# A nanobody interface with a PadR family regulator

The target is a PadR family transcriptional regulator from an Acidobacteriota bacterium, or possibly one domain of that protein. Its binding site combines helices with neighboring strands and loops, placing a small nonpolar patch among charged side chains.

Target sequence: MARSLLTDFELMILLATLRVGEGAYGVAIAREIERTGGRRVVLGAVYTALDRLERNGLVTSTVGEPTAERGGRAKRIFEVTPVGVRAVRSTQNALVSLWTGLPELKGAPS

Starting nanobody, 114 residues: QVQLQESGGGLVQAGGSLRLSCAASGSITSDSLMGWYRQAPGKQREFVAISYKGKPYYAGSVKGRFTISRDNAKNTVYLQMNSLEPEDTAVYYCNVHPDTPKYWGQGTQVTVSA

Backbone model:
Amino acid sequence: MARSLLTDFELMILLATLRVGEGAYGVAIAREIERTGGRRVVLGAVYTALDRLERNGLVTSTVGEPTAERGGRAKRIFEVTPVGVRAVRSTQNALVSLWTGLPELKGAPS
Amino acid sequence: QVQLQESGGGLVQAGGSLRLSCAASGSITSDSLMGWYRQAPGKQREFVAISYKGKPYYAGSVKGRFTISRDNAKNTVYLQMNSLEPEDTAVYYCNVHPDTPKYWGQGTQVTVSA
């Protein structure tokens, strides 16, 4: 079925992961969402969403270098897959299609 | 339109190997995303591996044991599954994603006995 769209939170997580780039771990992803969206995020919710995205193939993770921040434990480092990029594009295209031509939204950024 | 046919499933003892094949026909290119997902009874379908522009991506649970490969001349993707565990038991589905929409095969059963 080629009809699933990302939730707003999933979209924000994938975009934030792409913006953080190499070495994207959960805290960095959460910080990026908060910085750009002005929205407070719970780190546990970020990891729950990342786990679901990984099960569906939209991200992959690897174990990174241990740091003092995690008591010496290695971080999970996330990468958006080509499936994830296409899901972002599909969601963007659907939203733009619905957005376009609405007089109530005239003057919004496009 | 894309049509997919999986093959190569079967029954194997733990520690054994299987090679799955998925032949694709229709409108696909070397830039199409091809891969494998699996679904165990009563569980959600989960990512196994994908191949895109010569680069593989693997679920953590299969990394190092499974290898995805692709023959663009035959429009066929393969999944070599080594060191199989009972937890790998599932219906394995081929997936092709030319851009939109996604296309799925009918699935091939893999059963790993203890």
């Amino acid at each position: 079925m080629a009809r699933s769209l990302l939730t707003d939170f999933e979209l924000m997580i994938l975009l934030a992961t792409l913006r953080v780039g190499e070495g994207a771990y959960g805290v960095a992803i959460a910080r990026e969402i908060e910085r750009t969206g002005g929205r407070r995020v719970v780190l546990g919710a970020v990891y729950t969403a990342l786990d679901r995205l990984e099960r569906n193939g939209l991200v992959t993770s690897t174990v990174g270098e241990p740091t003092a921040e995690r008591g010496g434990r290695a971080k999970r480092i996330f990468e958006v897959t080509p499936v994830g990029v296409r899901a972002v594009r599909s969601t963007q295209n659907a939203l733009v299609s619905l957005w376009t031509g609405l007089p109530e939204l005239k003057g919004a950024p496009s | 339109q894309v049509q997919l046919q999986e093959s190569g499933g079967g029954l194997v003892q733990a520690g054994g190997s299987l090679r799955l094949s998925c032949a694709a026909s229709g409108s696909i290119t070397s830039d199409s995303l091809m891969g494998w997902y699996r679904q165990a009874p009563g569980k959600q379908r989960e990512f196994v591996a994908i191949s895109y522009k010569g680069k593989p991506y693997y679920a953590g649970s299969v990394k190092g044991r499974f290898t995805i490969s692709r023959d663009n001349a035959k429009n066929t993707v393969y999944l070599q599954m080594n060191s199989l565990e009972p937890e790998d038991t599932a219906v394995y589905y081929c997936n092709v994603h030319p851009d939109t929409p996604k296309y799925w095969g009918q699935g091939t059963q893999v059963t790993v006995s203890a």

Numbering runs sequentially along each chain and follows no antibody scheme. All structures and binding outcomes here are predictions, with no affinity measurements behind them.

In the starting model, binder Leu33, Tyr52 and Tyr57 gather around target Pro82, while binder Asp31 and His97 hydrogen bond to target Arg86. Binder Lys55 forms a salt bridge with target Glu79, and framework residues Tyr37, Gln44 and Phe47 contribute hydrogen bonds to target Arg55 or Asn56. Each step modifies the template, the best design so far, and is compared with it.

## The loops around target Pro82 and Arg86

The first step, H97Q in CDR3, is favored by the calculation and becomes the template. Histidine lies against target Arg86 and hydrogen bonds to it through both side chain and backbone. Glutamine keeps only the backbone bond, but the backbone of binder Asp99 now also reaches the arginine. Removing the ring may let the loop settle more comfortably.

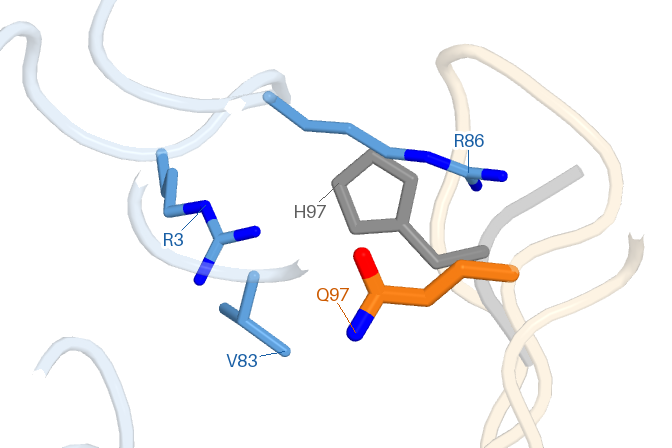
H97Q beside target Arg3, Val83 and Arg86, with the old side chain gray, the new one orange and target residues blue. Each close-up shows one of several predicted models, with close polar atoms joined by dashes; the text follows the consensus of the predictions, so the two can differ.

Combining L33D in CDR1 with P98L in CDR3 is predicted to make binding far worse. Binder position 33 exchanges packing against target Pro82, Val83 and Arg86 for a salt bridge to Arg86, while position 98 stays marginal. Binder Gln97 and Asp99 lose their backbone bonds to that arginine. The new charge pair probably cannot repay the lost nonpolar contact, although removing proline may also disturb CDR3.

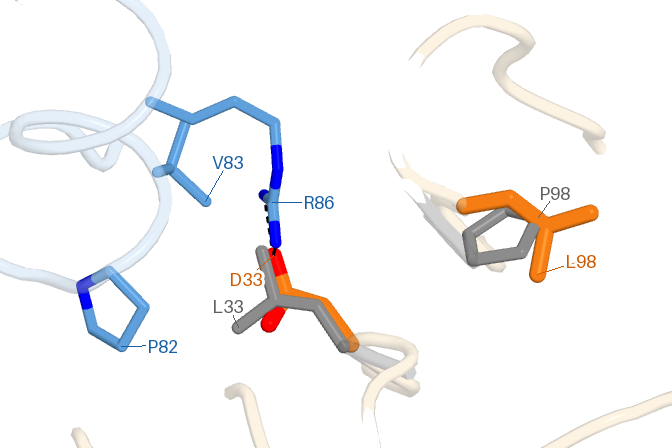
L33D and P98L with target Pro82, Val83 and Arg86.

The CDR2 replacements Y52W and Y58F leave the prediction essentially unchanged, so the template stands. Either ring at binder position 52 rests on target Pro82, and either at 58 only grazes target Thr60.

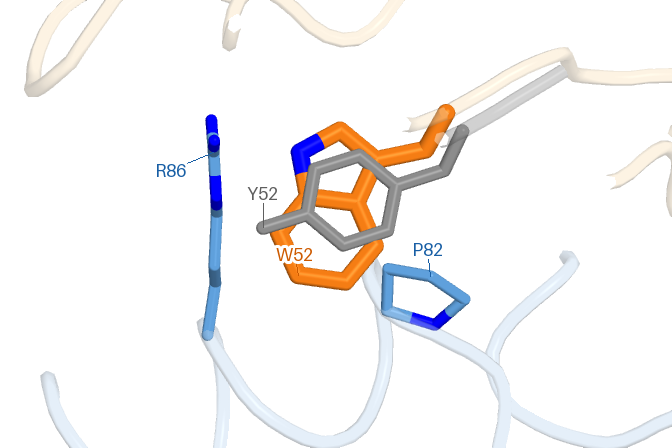
Y52W with target Pro82 and Arg86.

The calculation disfavors L33F together with the CDR2 replacement I50L. Phenylalanine meets the same three target residues as binder Leu33, and Leu50 sits against target Val83, which isoleucine only brushes. However, binder Asp31 loses its backbone bond to target Arg86, suggesting that the altered shapes displace CDR1.

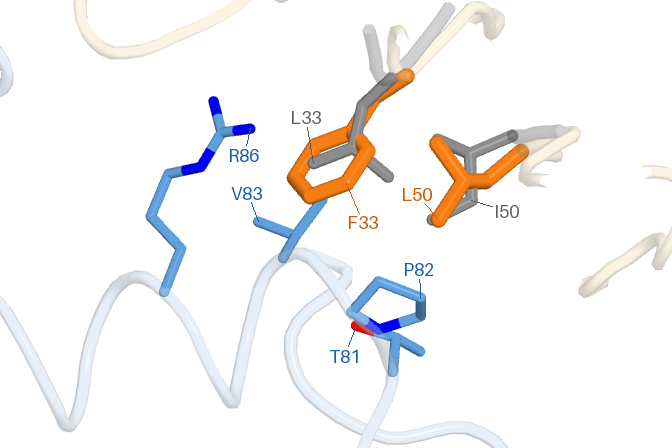
L33F and I50L with target Thr81, Pro82, Val83 and Arg86.

## Along CDR3

D99N makes no appreciable predicted difference and is not retained. Both residues bond to target Arg86 through the backbone, which plausibly explains why the charge is dispensable.

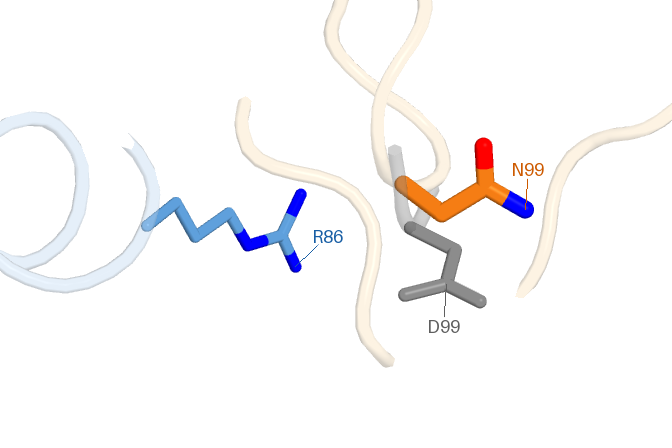
D99N with target Arg86.

With P101T and K102I, the nanobody is predicted to bind better, and both enter the template. Binder Pro101 has no stable contact, and Lys102 only skims target Val83. After replacement, Thr101 lies against target Met1, while Ile102 forms a main-chain hydrogen bond with Met1 and packs against target Arg3. Binder Gln97 also gains a hydrogen bond to Arg3. Losing proline may free the backbone, and losing lysine may ease repulsion from the arginine, but the two effects are not separated.

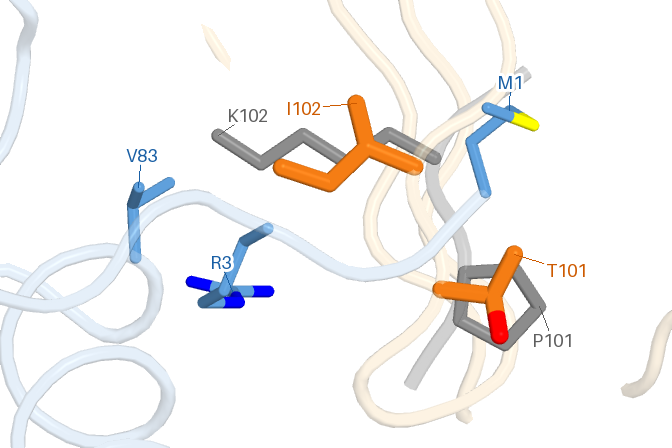
P101T and K102I with target Met1, Arg3 and Val83.

P98R is neutral in the calculation and is set aside. Like proline, arginine scarcely reaches target Arg86. Elsewhere, binder Asp31 gains a salt bridge to Arg86, Gln97 meets target Val83, and Thr100 pairs its backbone with that of target Arg3, while binder Asp99 loses its bond to Arg86. Additional contacts thus need not improve predicted binding.

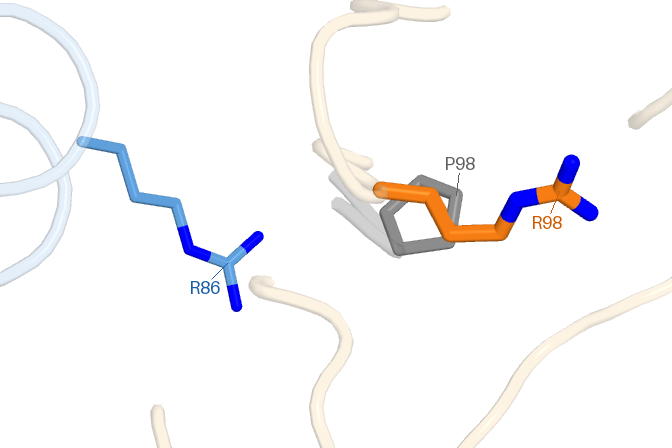
P98R with target Arg86.

The pair P98E and T100D is favored by the calculation and carried forward. Binder Thr100 has a backbone bond to target Arg3 and leans on target Ser90. Asp100 holds Arg3 by both a backbone-to-backbone bond and a salt bridge, and hydrogen bonds to Ser90; binder Glu98 remains peripheral. The Asp31 and Gln97 gains of the preceding step recur, and binder Asp99 switches its backbone bond from target Arg86 to Arg3. Charge complementarity with these arginines is a likely explanation, although neither replacement is tested alone.

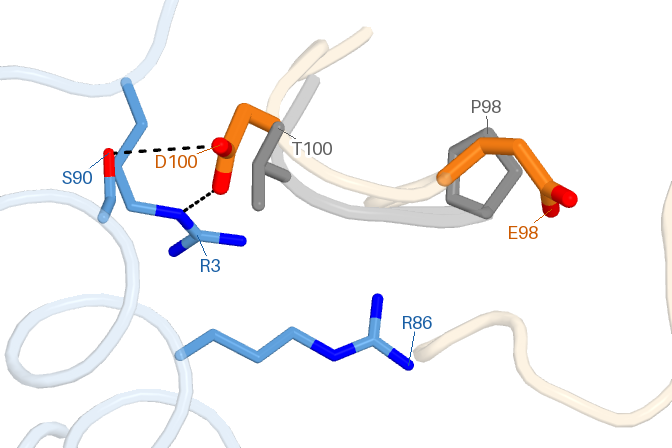
P98E and T100D with target Arg3, Arg86 and Ser90.

## CDR1 and CDR2 opposite target Thr81 to Val83

Introducing L33Y and Y57D is strongly disfavored by the calculation. In the template, binder Leu33 and Tyr57 together cover target Thr81, Pro82, Val83 and Arg86. The variant cannot be placed reliably, so its contacts are unknown. Enlarging one side chain while exchanging the other's ring for a charge plausibly spoils this packing.

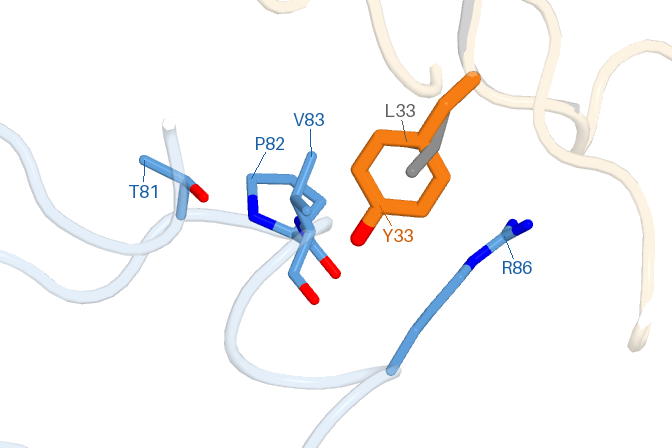
L33Y, overlaid on the template's pose, with target Thr81, Pro82, Val83 and Arg86.

A variant carrying S32T and I50K is predicted to bind far worse. Binder Ser32 hardly contacts target Arg86, whereas Ile50 now rests on target Val83. Again, no dependable binding geometry emerges. Burying lysine against valine would be costly, although a contribution from S32T cannot be excluded.

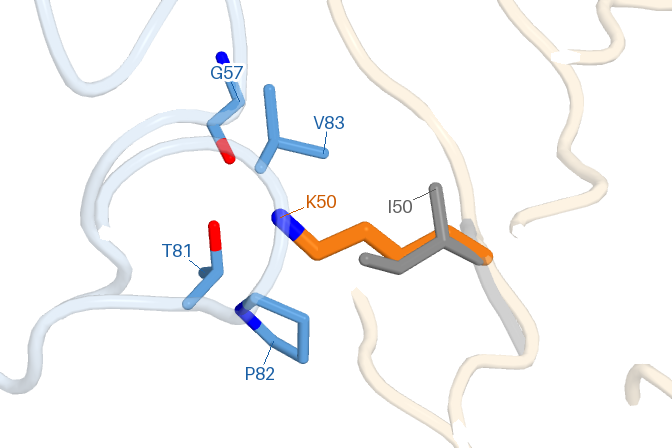
I50K, overlaid on the template's pose, with target Gly57, Thr81, Pro82 and Val83.

## Side chains across the three binding loops

Pairing K53E in CDR2 with D99G in CDR3 leaves predicted binding about level. Binder position 53 has no persistent contact with either charge, and Gly99 preserves the backbone bond to target Arg3. The template is kept.

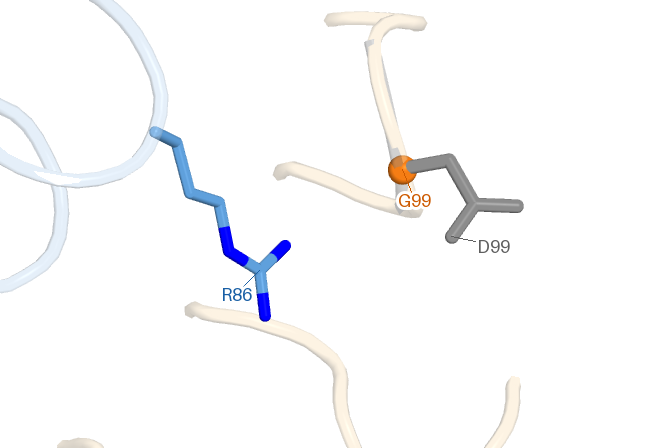
D99G from the paired replacement, with target Arg86.

D99G alone is likewise neutral in the calculation and is not adopted. The bond to target Arg3 survives without a side chain, consistent with the earlier tolerance of asparagine.

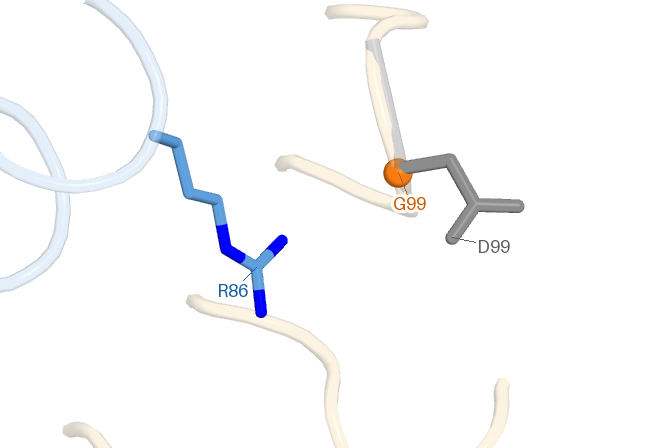
D99G with target Arg86.

K53E alone also has little predicted effect, and the template is unchanged. Neither side chain engages the target steadily. The two single replacements indicate that their combination conceals no opposing effects.

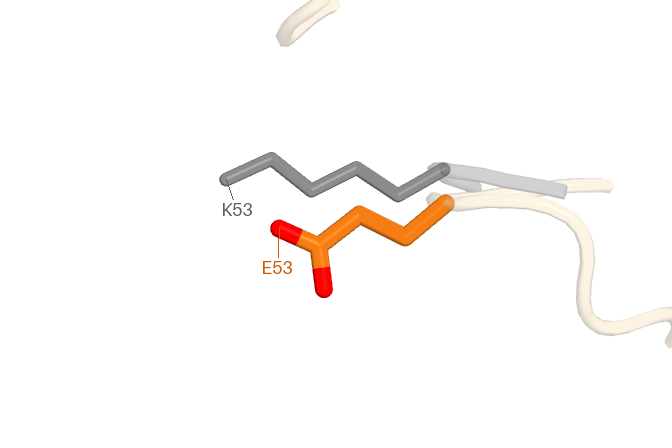
K53E, with no target residue near enough to be drawn.

The CDR2 replacement Y57M is predicted to bind worse. Methionine retains tyrosine's contacts with target Thr81 and Pro82 and adds target Glu79, so the contacts alone do not explain the decline. A flat, rigid ring may fit against proline better than a flexible chain does.

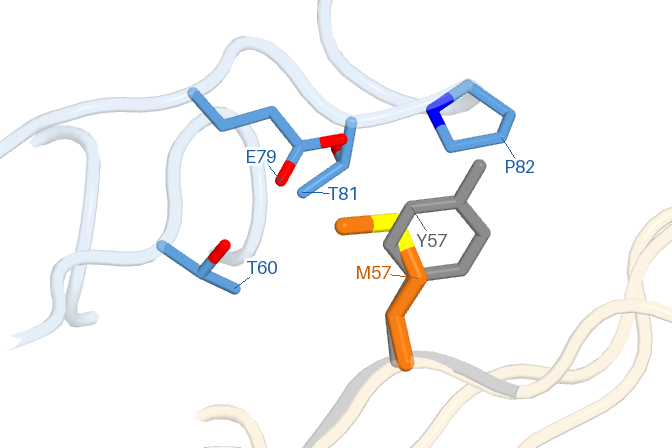
Y57M with target Thr60, Glu79, Thr81 and Pro82.

For S32D with E98K, the calculation shows no clear preference, and neither is kept. Both binder positions stay at the fringe of target Arg86, while framework Glu46 gains contact with target Arg55. Tolerance of lysine suggests that an acid at binder position 98 is not essential, unless Asp32 compensates.

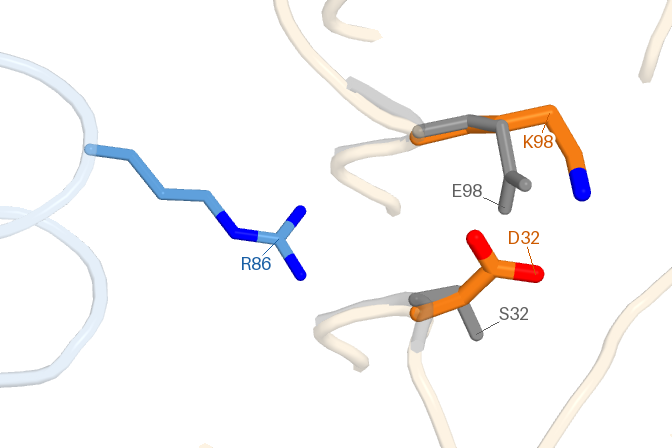
S32D and E98K with target Arg86.

T101G with I102A, at the end of CDR3, is disfavored by the calculation. Binder position 101 loses its slight contact with target Met1, and position 102 loses both its bond to Met1 and its packing against target Arg3. Binder Gln97 gives up its bonds to target Arg3 and Arg86, and Asp31 its salt bridge. New links from binder Glu98 and Asp99 to Arg86 apparently do not compensate. The smaller residues may leave the loop poorly anchored.

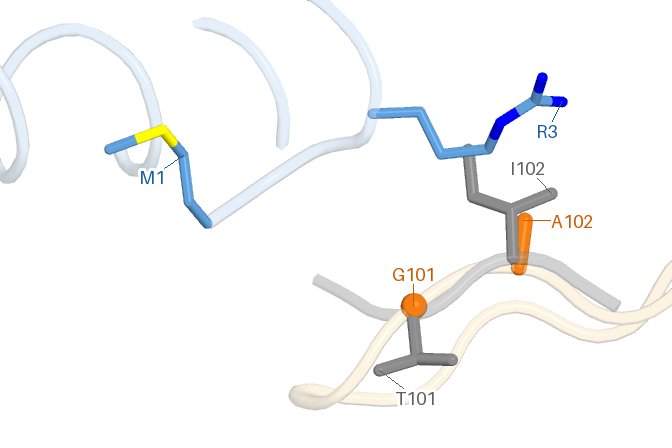
T101G and I102A with target Met1 and Arg3.

When I50M accompanies I102Q, predicted binding is far worse. Binder Met50 keeps contact with target Val83 and extends to Thr81. Binder Gln102 retains the main-chain bond to target Met1 but no longer lies along target Arg3, and binder Asp100 loses its backbone pairing with Arg3. Weaker support for that arginine, crowding at position 50, or both could be responsible.

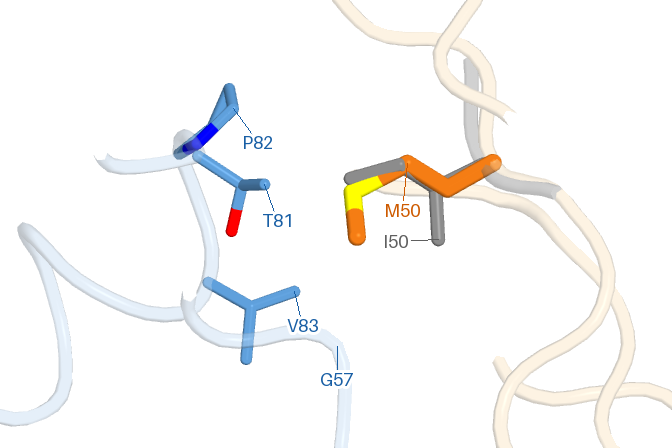
I50M with target Gly57, Thr81, Pro82 and Val83.

## The interface as a whole

The best design carries H97Q, P98E, T100D, P101T and K102I, all in CDR3. It is predicted to bind far better than the starting nanobody, and its interface is modelled with confidence.

Final sequence: QVQLQESGGGLVQAGGSLRLSCAASGSITSDSLMGWYRQAPGKQREFVAISYKGKPYYAGSVKGRFTISRDNAKNTVYLQMNSLEPEDTAVYYCNVQEDDTIYWGQGTQVTVSA

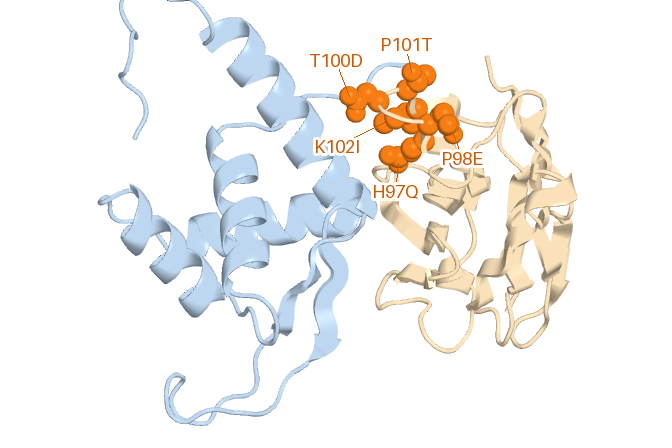
The final complex, with the target pale blue, the binder pale orange and side chains that differ from the start as orange spheres.

The predictions favor a nonpolar cover over target Thr81 to Val83, made of binder Leu33, Ile50 and aromatic rings at 52 and 57. Around it, binder Asp31 pairs with target Arg86 and binder Lys55 with target Glu79, while the framework holds target Arg55 and Asn56, although these binder residues are never varied. In CDR3, the favored combination engages the target's N-terminus: glutamine at 97 spanning target Arg3 and Arg86, aspartate at 100 facing target Arg3 and Ser90, and Thr101 followed by a hydrophobic Ile102.

Binder positions 53 and 99 tolerate the replacements tried, and 98 appears to accept either charge. The calculations argue against methionine at 57 and, on the evidence of paired replacements only, against charges at 33, 50 or 57, aromatic bulk at 33, reshaping Ile50, and small or polar side chains at 102.